# Fitting a minibinder to a DUF6461 domain-containing protein

A surface that mixes oily, polar and charged groups poses a chemical problem. A binder gains by covering nonpolar atoms, but each polar group it buries gives up water and needs a new partner. The site on this target, a DUF6461 domain-containing protein from Microtetraspora, is such a mixture, with prolines and aromatic rings among hydroxyls, amides and charges. All structures and outcomes here come from computation, and no affinity has been measured.

The target sequence: MSSVTGVMVAHYDELLDELRQLDPYITEAMAWVVVRGRDVRLTVDDVVSRLGGDSGTISRRLPLPPSADPTAAAFEQRGDNVLIVASNTYGFSRPEVLAALTKDAQAWGFWWLVNNAHKLFYAADGHLVTTVQIPDFDGHLPCGGENPQALDSYLDGLRALAEEKCEDDEAGDYGVSYPDWPTALATVEAMTGVRLEASWFMQEQLCVSRVPRLS

The starting binder, a 66-residue minibinder: MEEMLKFFYNQFVDANGTLNPKQKQILKQLIKEIVEENGSEPDDANYIAVHRKILELLKEIYRKRR

This is the structural model for those sequences.
């Protein structure tokens, strides 16, 4: 399941449109992260604790603004995976946070901020293994981390995006709109087998008001 | 005030790799002004209000293509 299809990209493009209808601010700073324990299943309580939060403060409520609360994060236990949505993206940019999160575990995610700061990432066993950025118009897909090639089998969608942008630029076709975030979100789905639905934001989830490591 | 400023500086300034040091100082000052005008009690309502005001400021500065 390594291919990102146009149908998958369209799903996330539609998701972002639906989220903007619910709250015009949610899609301007967001993180989507999937965490999976290696040998032992991690619970939501475990993940909250790894992020420095107090699992005793977990409350079941609607995760989405009107409460696009930048101090909060929302969690779901989905089998062996713990799902995280947050408006606070700074924490997931920090290697020490990802290291704490991934002790004997793996995490895949994508976060972005309205100023085009963003990162697709894979972290595991305390290490930031791979980072990927949305391609610019030069035909290259920027990859980094301790093993920049670890995600190569999942990057067909982002590489196709890089090619399309480069071809349009070489042809002088400027002003084209590209599905940057939707392609990255589809890539997270391809890596994890976990799909994010707009309905998730319309259901009560496990929320924590303050998550110190993400601050 | 210090708690709220640290939070928003981390979120919008320190994580922003596209800003040079002068731009970072300008943005920090603008964020400080927003917090001062809004009220800096560290409750959920103030964090939400300030967060939205900062996002509006950044939207005026930045655009993303879809």
């Amino acid at each position: 399941m390594s291919s990102v299809t146009g149908v998958m990209v369209a799903h996330y493009d539609e998701l972002l449109d639906e989220l903007r209808q619910l709250d015009p601010y949610i899609t301007e700073a967001m993180a989507w992260v999937v965490v999976r324990g290696r040998d032992v299943r991690l619970t939501v309580d475990d993940v909250v604790s790894r992020l420095g939060g107090d699992s005793g403060t977990i409350s079941r409520r609607l995760p989405l603004p009107p409460s696009a609360d930048p101090t909060a994060a929302a969690f779901e236990q989905r089998g062996d995976n713990v799902l995280i949505v947050a408006s606070n993206t700074y924490g997931f940019s920090r290697p020490e946070v990802l290291a704490a999160l991934t002790k004997d575990a793996q995490a895949w995610g994508f976060w972005w901020l309205v100023n085009n700061a963003h990162k697709l990432f894979y972290a595991a066993d305390g290490h930031l293994v791979t980072t990927v950025q949305i391609p610019d118009f030069d035909g290259h897909l920027p990859c980094g981390g301790e093993n920049p090639q670890a995600l190569d089998s999942y990057l067909d969608g982002l590489r196709a995006l890089a090619e399309e942008k480069c071809e349009d630029d070489e042809a002088g076709d400027y002003g084209v709109s590209y599905p940057d975030w939707p392609t990255a979100l589809a890539t997270v789905e391809a890596m994890t087998g976990v799909r994010l639905e707009a309905s998730w934001f319309m259901q009560e989830q496990l929320c924590v008001s303050r998550v110190p490591r993400l601050s | 005030m210090e708690e709220m400023l640290k939070f928003f500086y981390n979120q919008f300034v320190d994580a922003n790799g596209t800003l040079n040091p002068k731009q970072k100082q300008i943005l920090k000052q603008l964020i400080k002004e927003i917090v001062e005008e809004n009220g800096s009690e560290p409750d959920d309502a103030n964090y939400i209000a300030v967060h939205r005001k900062i996002l509006e400021l950044l939207k005026e500065i930045y655009r993303k293509r879809r």

Each round mutates the current lead, meaning the best design so far, and is judged against it. Mutations are always in the binder, and target residues are marked as such. The starting design has no reliably modelled position on the target, so its contacts are unknown.

## The binder's tail and helices 1 and 3

Round 1 makes R66->Y, replacing the charged last residue with an aromatic one. The predicted result is a neutral change. Y66 makes no lasting contact with the target, which may be why the swap matters little.

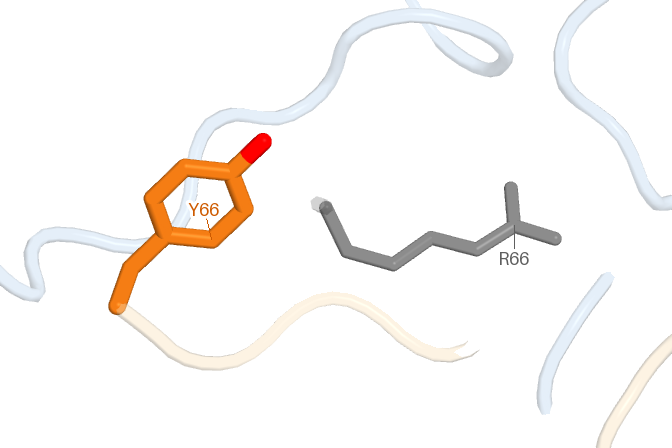
R66->Y, with the old binder laid onto the new pose and no target residue near enough to draw; close-ups show old side chains in gray, new ones in orange and target residues in blue. These views use one predicted model apiece and draw its polar contacts as dashes; the text follows the consensus of the predictions, so the two can differ.

Round 2 tries Q11->K in helix 1, exchanging a neutral amide for a positive charge. The modelled grip on the target loosens. The variant has no dependable pose, so contacts cannot explain the loss.

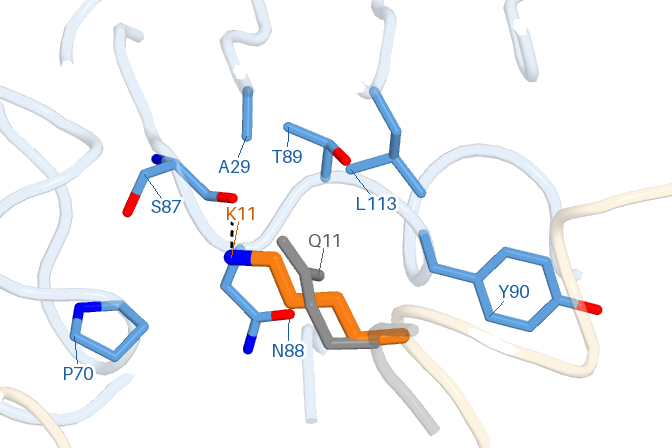
Q11->K with target A29, P70, S87, N88, T89, Y90 and L113.

Round 3 places a larger cation at the same position with Q11->R. Binding is expected to go down, and placement remains uncertain. Glutamine's amide both donates and accepts hydrogen bonds, whereas lysine and arginine side chains only donate, so the amide itself may matter here.

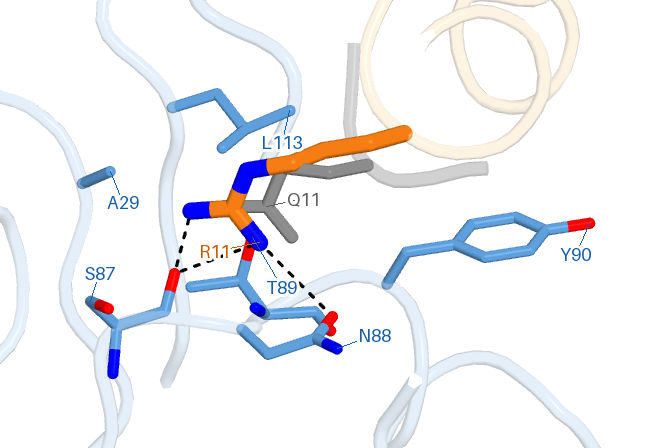
Q11->R with target A29, S87, N88, T89, Y90 and L113.

Round 4 combines F7->D in helix 1, H51->L in helix 3 and R66->K in the tail. Compared with the current lead, this binder shows a loss of predicted affinity. Trading a hydrophobic ring for a carboxylate is the most drastic change, but without a trustworthy pose or separate tests, no one mutation can be blamed.

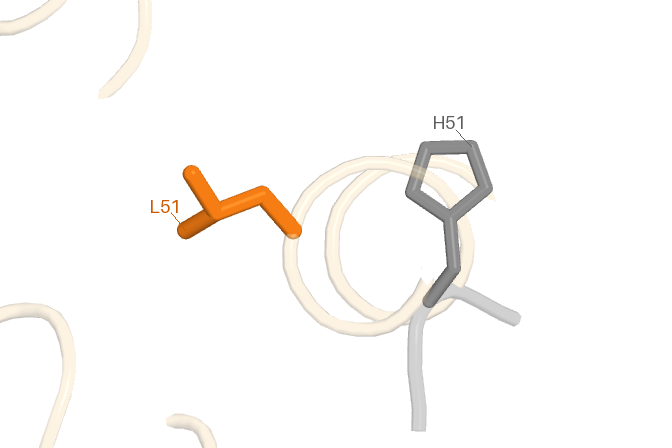
H51->L, with the old binder laid onto the new pose and no target residue in range.

Round 5 makes F8->M and F12->M in helix 1, plus R52->N in helix 3. The complex is predicted to form less readily. Two rigid rings become flexible chains and a charge disappears, but the model is too uncertain to show which matters.

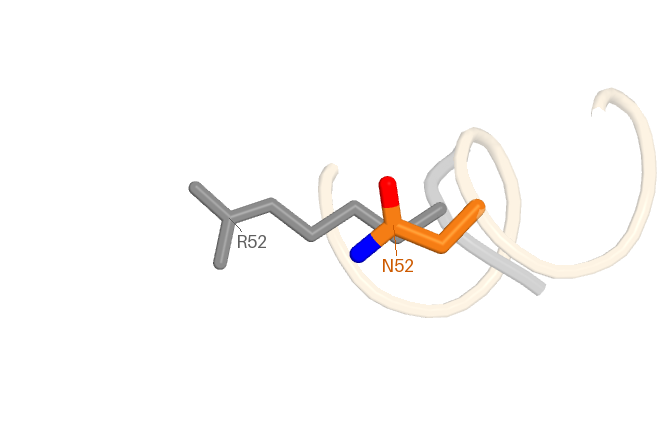
R52->N, with the old binder overlaid on the new pose and no target residue close enough to appear.

Round 6 returns to the tail with R66->I. Carrying it, the binder is expected to bind like the current lead, and it still lacks a settled pose. At this stage, position 66 seems indifferent to charged, aromatic or aliphatic chemistry.

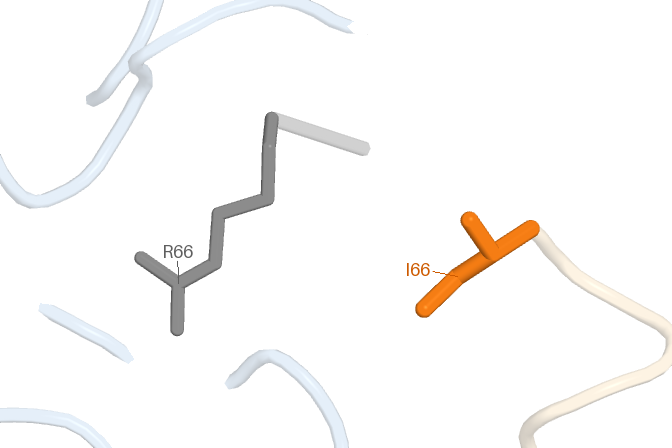
R66->I, with the old binder laid onto the new pose and no target residue nearby.

Round 7 tests H51->F, replacing a polar ring in helix 3 with a nonpolar one. In the prediction, the change is neutral. F51 rests against target A68, P70 and S87, so a ring can fit there, but this packing brings no clear advantage and the mutation is not kept.

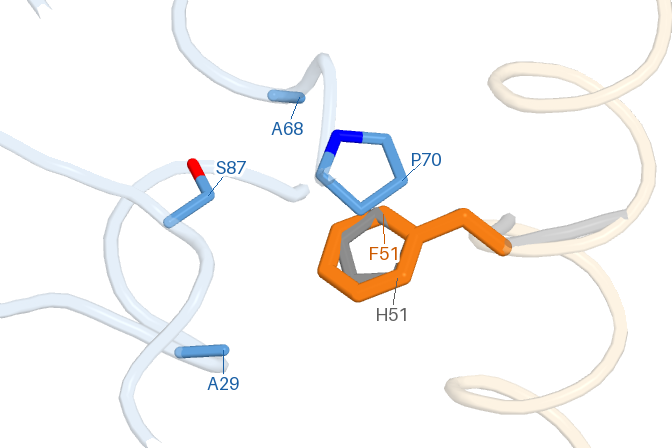
H51->F with target A29, A68, P70 and S87.

Round 8 turns three polar residues hydrophobic: N10->M in helix 1, H51->I in helix 3 and R65->L in the tail. The computed grip weakens. No credible pose emerges to explain why, though added hydrophobicity is evidently not enough by itself.

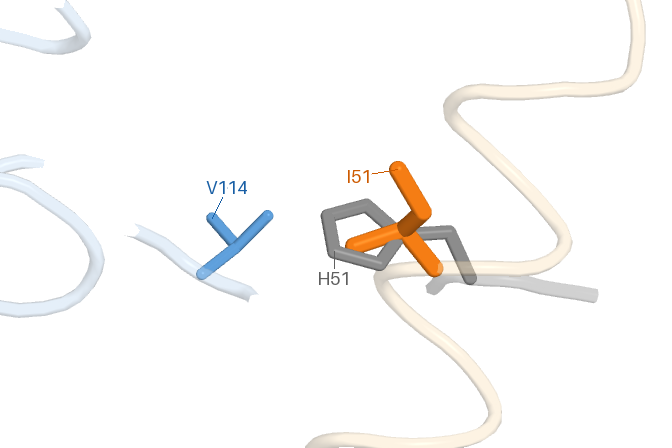
H51->I near target V114, with the old binder laid onto the new pose.

Round 9 applies K64->V to the tail of what is still the starting design. Predicted binding goes up, and this variant becomes the current lead. The binder now has a defined pose, yet V64 holds no steady contact with the target. Any benefit is presumably indirect, and the contacts do not explain it.

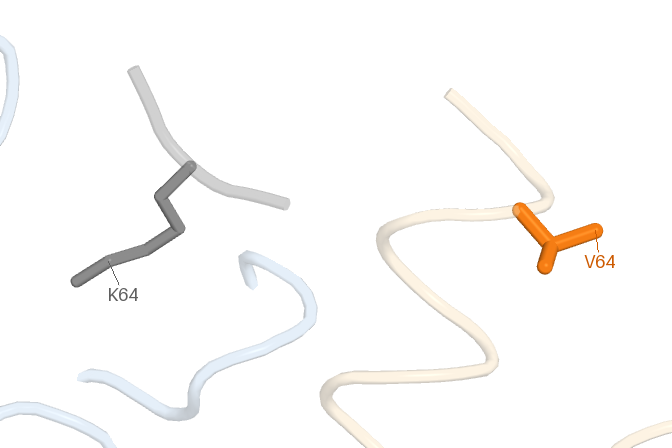
K64->V, with the old binder laid onto the new pose and no target residue within drawing distance.

## The edges near target Y90 and Y25

Round 10 makes A15->Q in helix 1, where the small alanine touches only target Y90. Relative to the current lead, the binder gains predicted affinity, and Q15 is carried forward. It hydrogen-bonds to target T89 and packs against target Y90, S93, W111 and L113. Nearby, the binder's F12 backbone and N16 gain hydrogen bonds to target N115, and N16 replaces binder T18 against target A117. Glutamine probably suits this spot because it reaches across nonpolar surface and still offers a polar tip to the threonine.

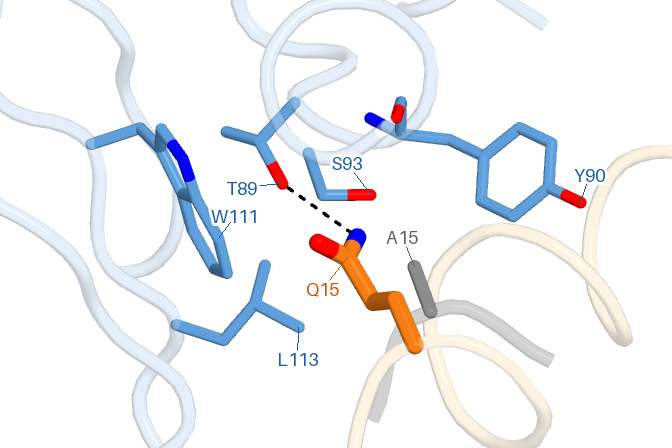
A15->Q with target T89, Y90, S93, W111 and L113.

Round 11 combines V13->K, D14->N and E56->D. Binder V13 and D14 have no persistent target contacts, while E56 in helix 3 hydrogen-bonds to and packs against target Y25. The complex is expected to form far less readily. K13 and N14 also stay off the target, and D56 keeps both interactions with target Y25 but lies close to the like charge of target E28.

Elsewhere, binder Q11 loses its hydrogen bonds to the backbone of target S87 and T89, and binder F7 leaves target N88. New packing of binder L58 on target L113 and binder Y62 on target N116 does not appear to compensate. Repulsion and lost hydrogen bonds may both contribute, but this round cannot separate the three mutations.

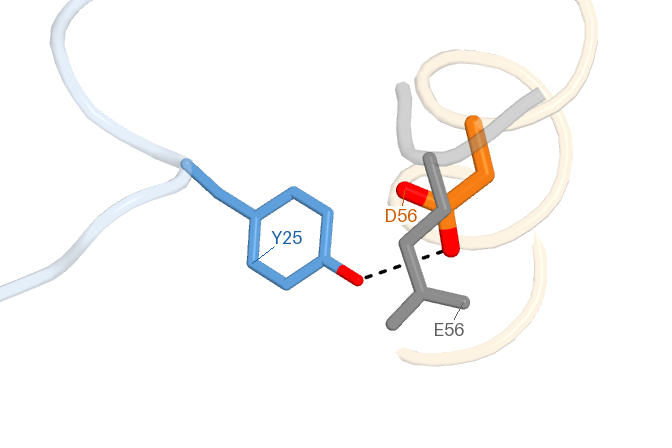
E56->D with target Y25.

## The surface around target P70

Round 12 makes F7->I, D44->E and Y47->L. In helix 1, F7 lies against target P70, T71, N88 and S215. In helix 3, D44 forms a salt bridge with target R210 while sitting near the like-charged target D69, and Y47 covers target P70, T71 and R210. With these mutations, the binder is predicted to bind better than the current lead, and all three are kept.

I7 retains target P70, T71 and S215, and L47 packs on target D69, P70 and T71. E44 pairs with target R61 instead, though it remains near target D69. Binder H51 gains contact with target S87, and binder L55 with target A29 and V114. In exchange, the two hydrogen bonds to target N115 disappear, as does the contact of binder Q15 with target L113. Two smaller aliphatic side chains may let the helices settle more snugly around the proline, but the credit belongs to the three mutations together.

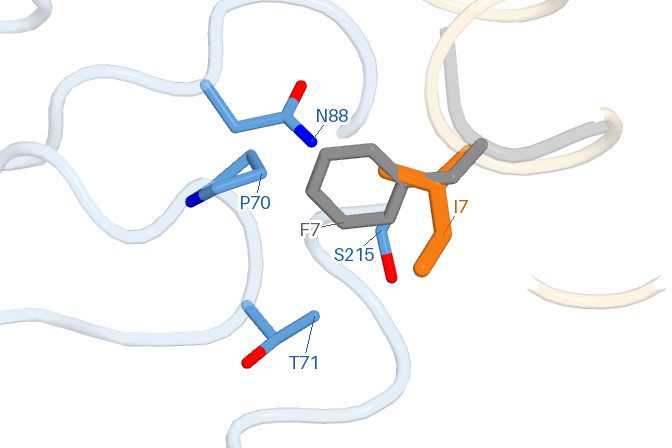
F7->I with target P70, T71, N88 and S215.

Round 13 tries I7->F, F12->M and E44->N. I7 sits on target P70, T71 and S215, F12 leans on target L113, and E44 pairs with target R61 close to target D69. The prediction is a major setback, with no reliable pose left. Asparagine cannot form the salt bridge, and both packing residues change shape. Phenylalanine served at position 7 in earlier leads, so its return need not be the cause.

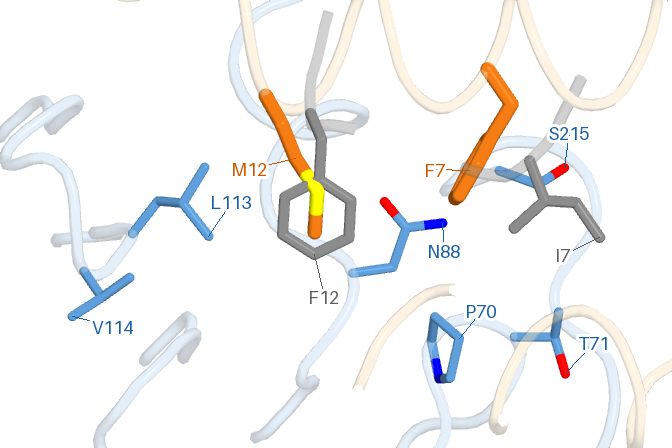
I7->F and F12->M with target P70, T71, N88, L113, V114 and S215.

## The patch at target A29 and V114, and its surroundings

Round 14 combines E3->F, L55->D and R66->V. Binder E3 forms a salt bridge with target R210, L55 nestles among target Y25, E28, A29 and V114, and R66 now touches target W181. The modelled grip loosens sharply, and the binder's placement becomes uncertain. Losing an ion pair could hurt, as could putting a carboxylate into a largely nonpolar patch beside a glutamate, but neither is tested alone.

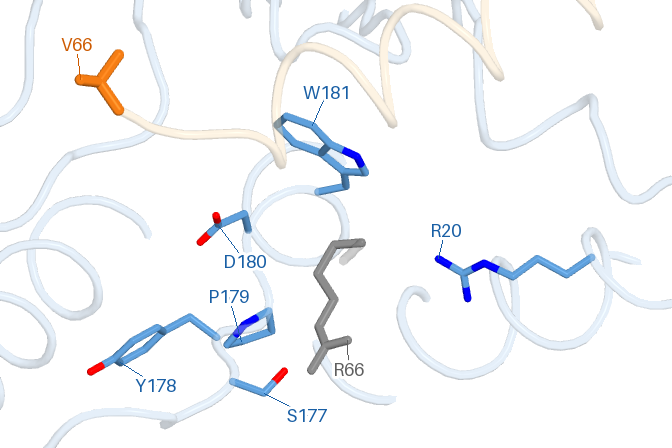
R66->V with target R20, S177, Y178, P179, D180 and W181, the variant laid onto the earlier design's pose.

Round 15 changes only that leucine, with L55->K, so the contacts in question are again target Y25, E28, A29 and V114. Binding is predicted to fall steeply, and no dependable pose remains. Lysine might seem a partner for target E28, but covering target A29 and V114 probably calls for an uncharged, hydrophobic side chain. That would also fit the loss seen when aspartate was among the mutations.

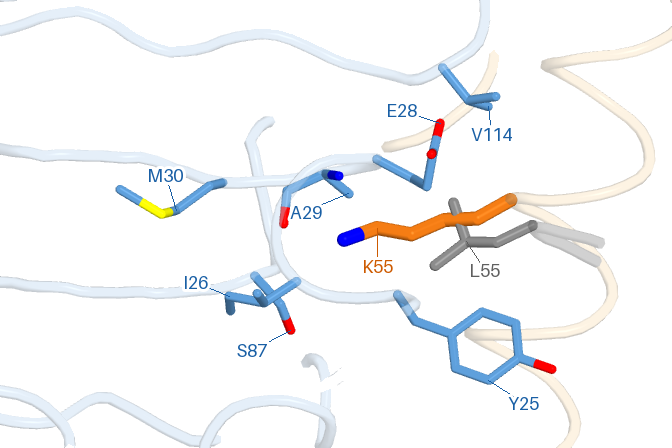
L55->K with target Y25, I26, E28, A29, M30, S87 and V114, the variant laid onto the earlier design's pose.

## Helix 1 and the target's S87 region

Round 16 tests V13->K alone, at a helix 1 position with no steady target contact. Against the current lead, the variant shows a large loss of computed affinity and has no trustworthy pose. Contacts offer no explanation, though valine may help support the binder's own fold. The same mutation could therefore have contributed to the drop in round 11.

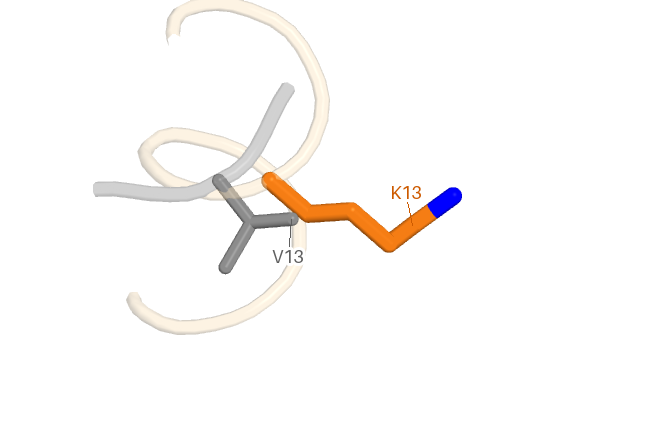
V13->K, with no target residue close enough to be drawn.

Round 17 makes P42->A, E44->A and H51->F. P42, in the loop before helix 3, only grazes target R210, and E44 pairs with target R61. H51 hydrogen-bonds to the backbone of target A68 and packs on target P70 and S87. The complex is predicted to form much less readily, and its geometry is no longer clear. The new side chains can make neither the salt bridge nor the hydrogen bond, and the loop may lose rigidity. H51->F alone was neutral in the starting design, so it cannot simply be assigned the blame.

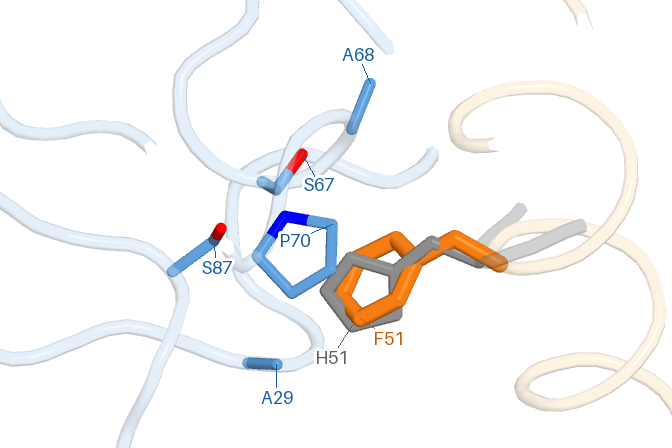
H51->F with target A29, S67, A68, P70 and S87.

Round 18 combines E2->S, Q11->T and H51->I. Binder E2 has no lasting target contact, Q11 hydrogen-bonds to the backbone of target S87 and packs on target N88 and L113, and H51 holds its place at target A68, P70 and S87. This variant is expected to bind far worse than the current lead.

The pose shifts, and none of the new residues keeps a steady hold on the target. Also lost are binder E3's salt bridge with target R210, binder N10's packing on target Y90 and binder Q15's hydrogen bond to the backbone of target T89. Threonine is probably too short to replace glutamine, and isoleucine has no polar group to replace histidine's, though their shares of the loss are unknown.

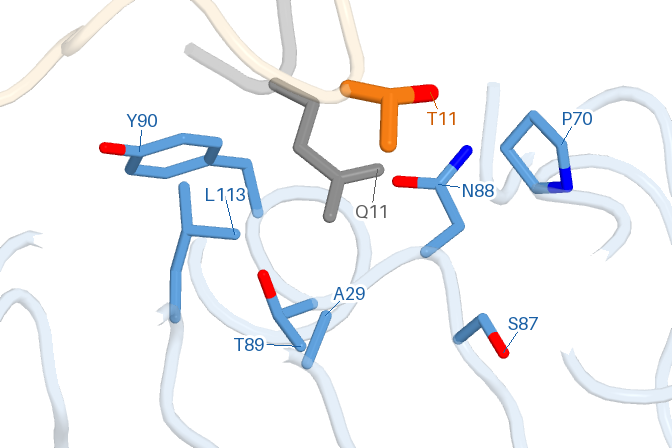
Q11->T with target A29, P70, S87, N88, T89, Y90 and L113.

## The whole interface

The best design is the lead from round 12, carrying F7->I, A15->Q, D44->E, Y47->L and K64->V. Its predicted binding is far better than that of the start, and its interface is modelled with confidence.

The final sequence: MEEMLKIFYNQFVDQNGTLNPKQKQILKQLIKEIVEENGSEPDEANLIAVHRKILELLKEIYRVRR

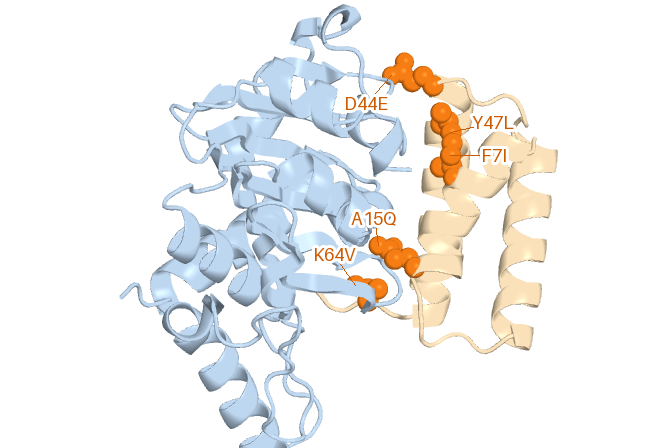
The whole final complex, with the target in pale blue, the binder in pale orange and side chains that differ from the start as orange spheres.

The predictions favor nonpolar packing from helices 1 and 3. Binder I7, F8 and L47 gather around target P70, with I48 alongside on target A68 and D69. Binder F12 covers target L113, while L55 and L58 meet target V114. Position 55 appears to need a hydrophobic side chain, and aliphatic residues at 7 and 47 are favored as a set with E44.

Among these contacts, the models favor polar groups long enough to reach specific partners: binder Q11 to the backbone of target S87, Q15 to target T89, and H51 to the backbone of target A68. Of these, Q15 has the most direct support from a single mutation. Salt bridges complete the interface, joining binder E3, E44 and R52 to target R210, R61 and D23, respectively.

The predictions argue against a charge at binder position 55, lysine or arginine at 11, and combinations that strip away these polar partners. They also favor valine over lysine at 13 and 64, even though neither valine steadily touches the target.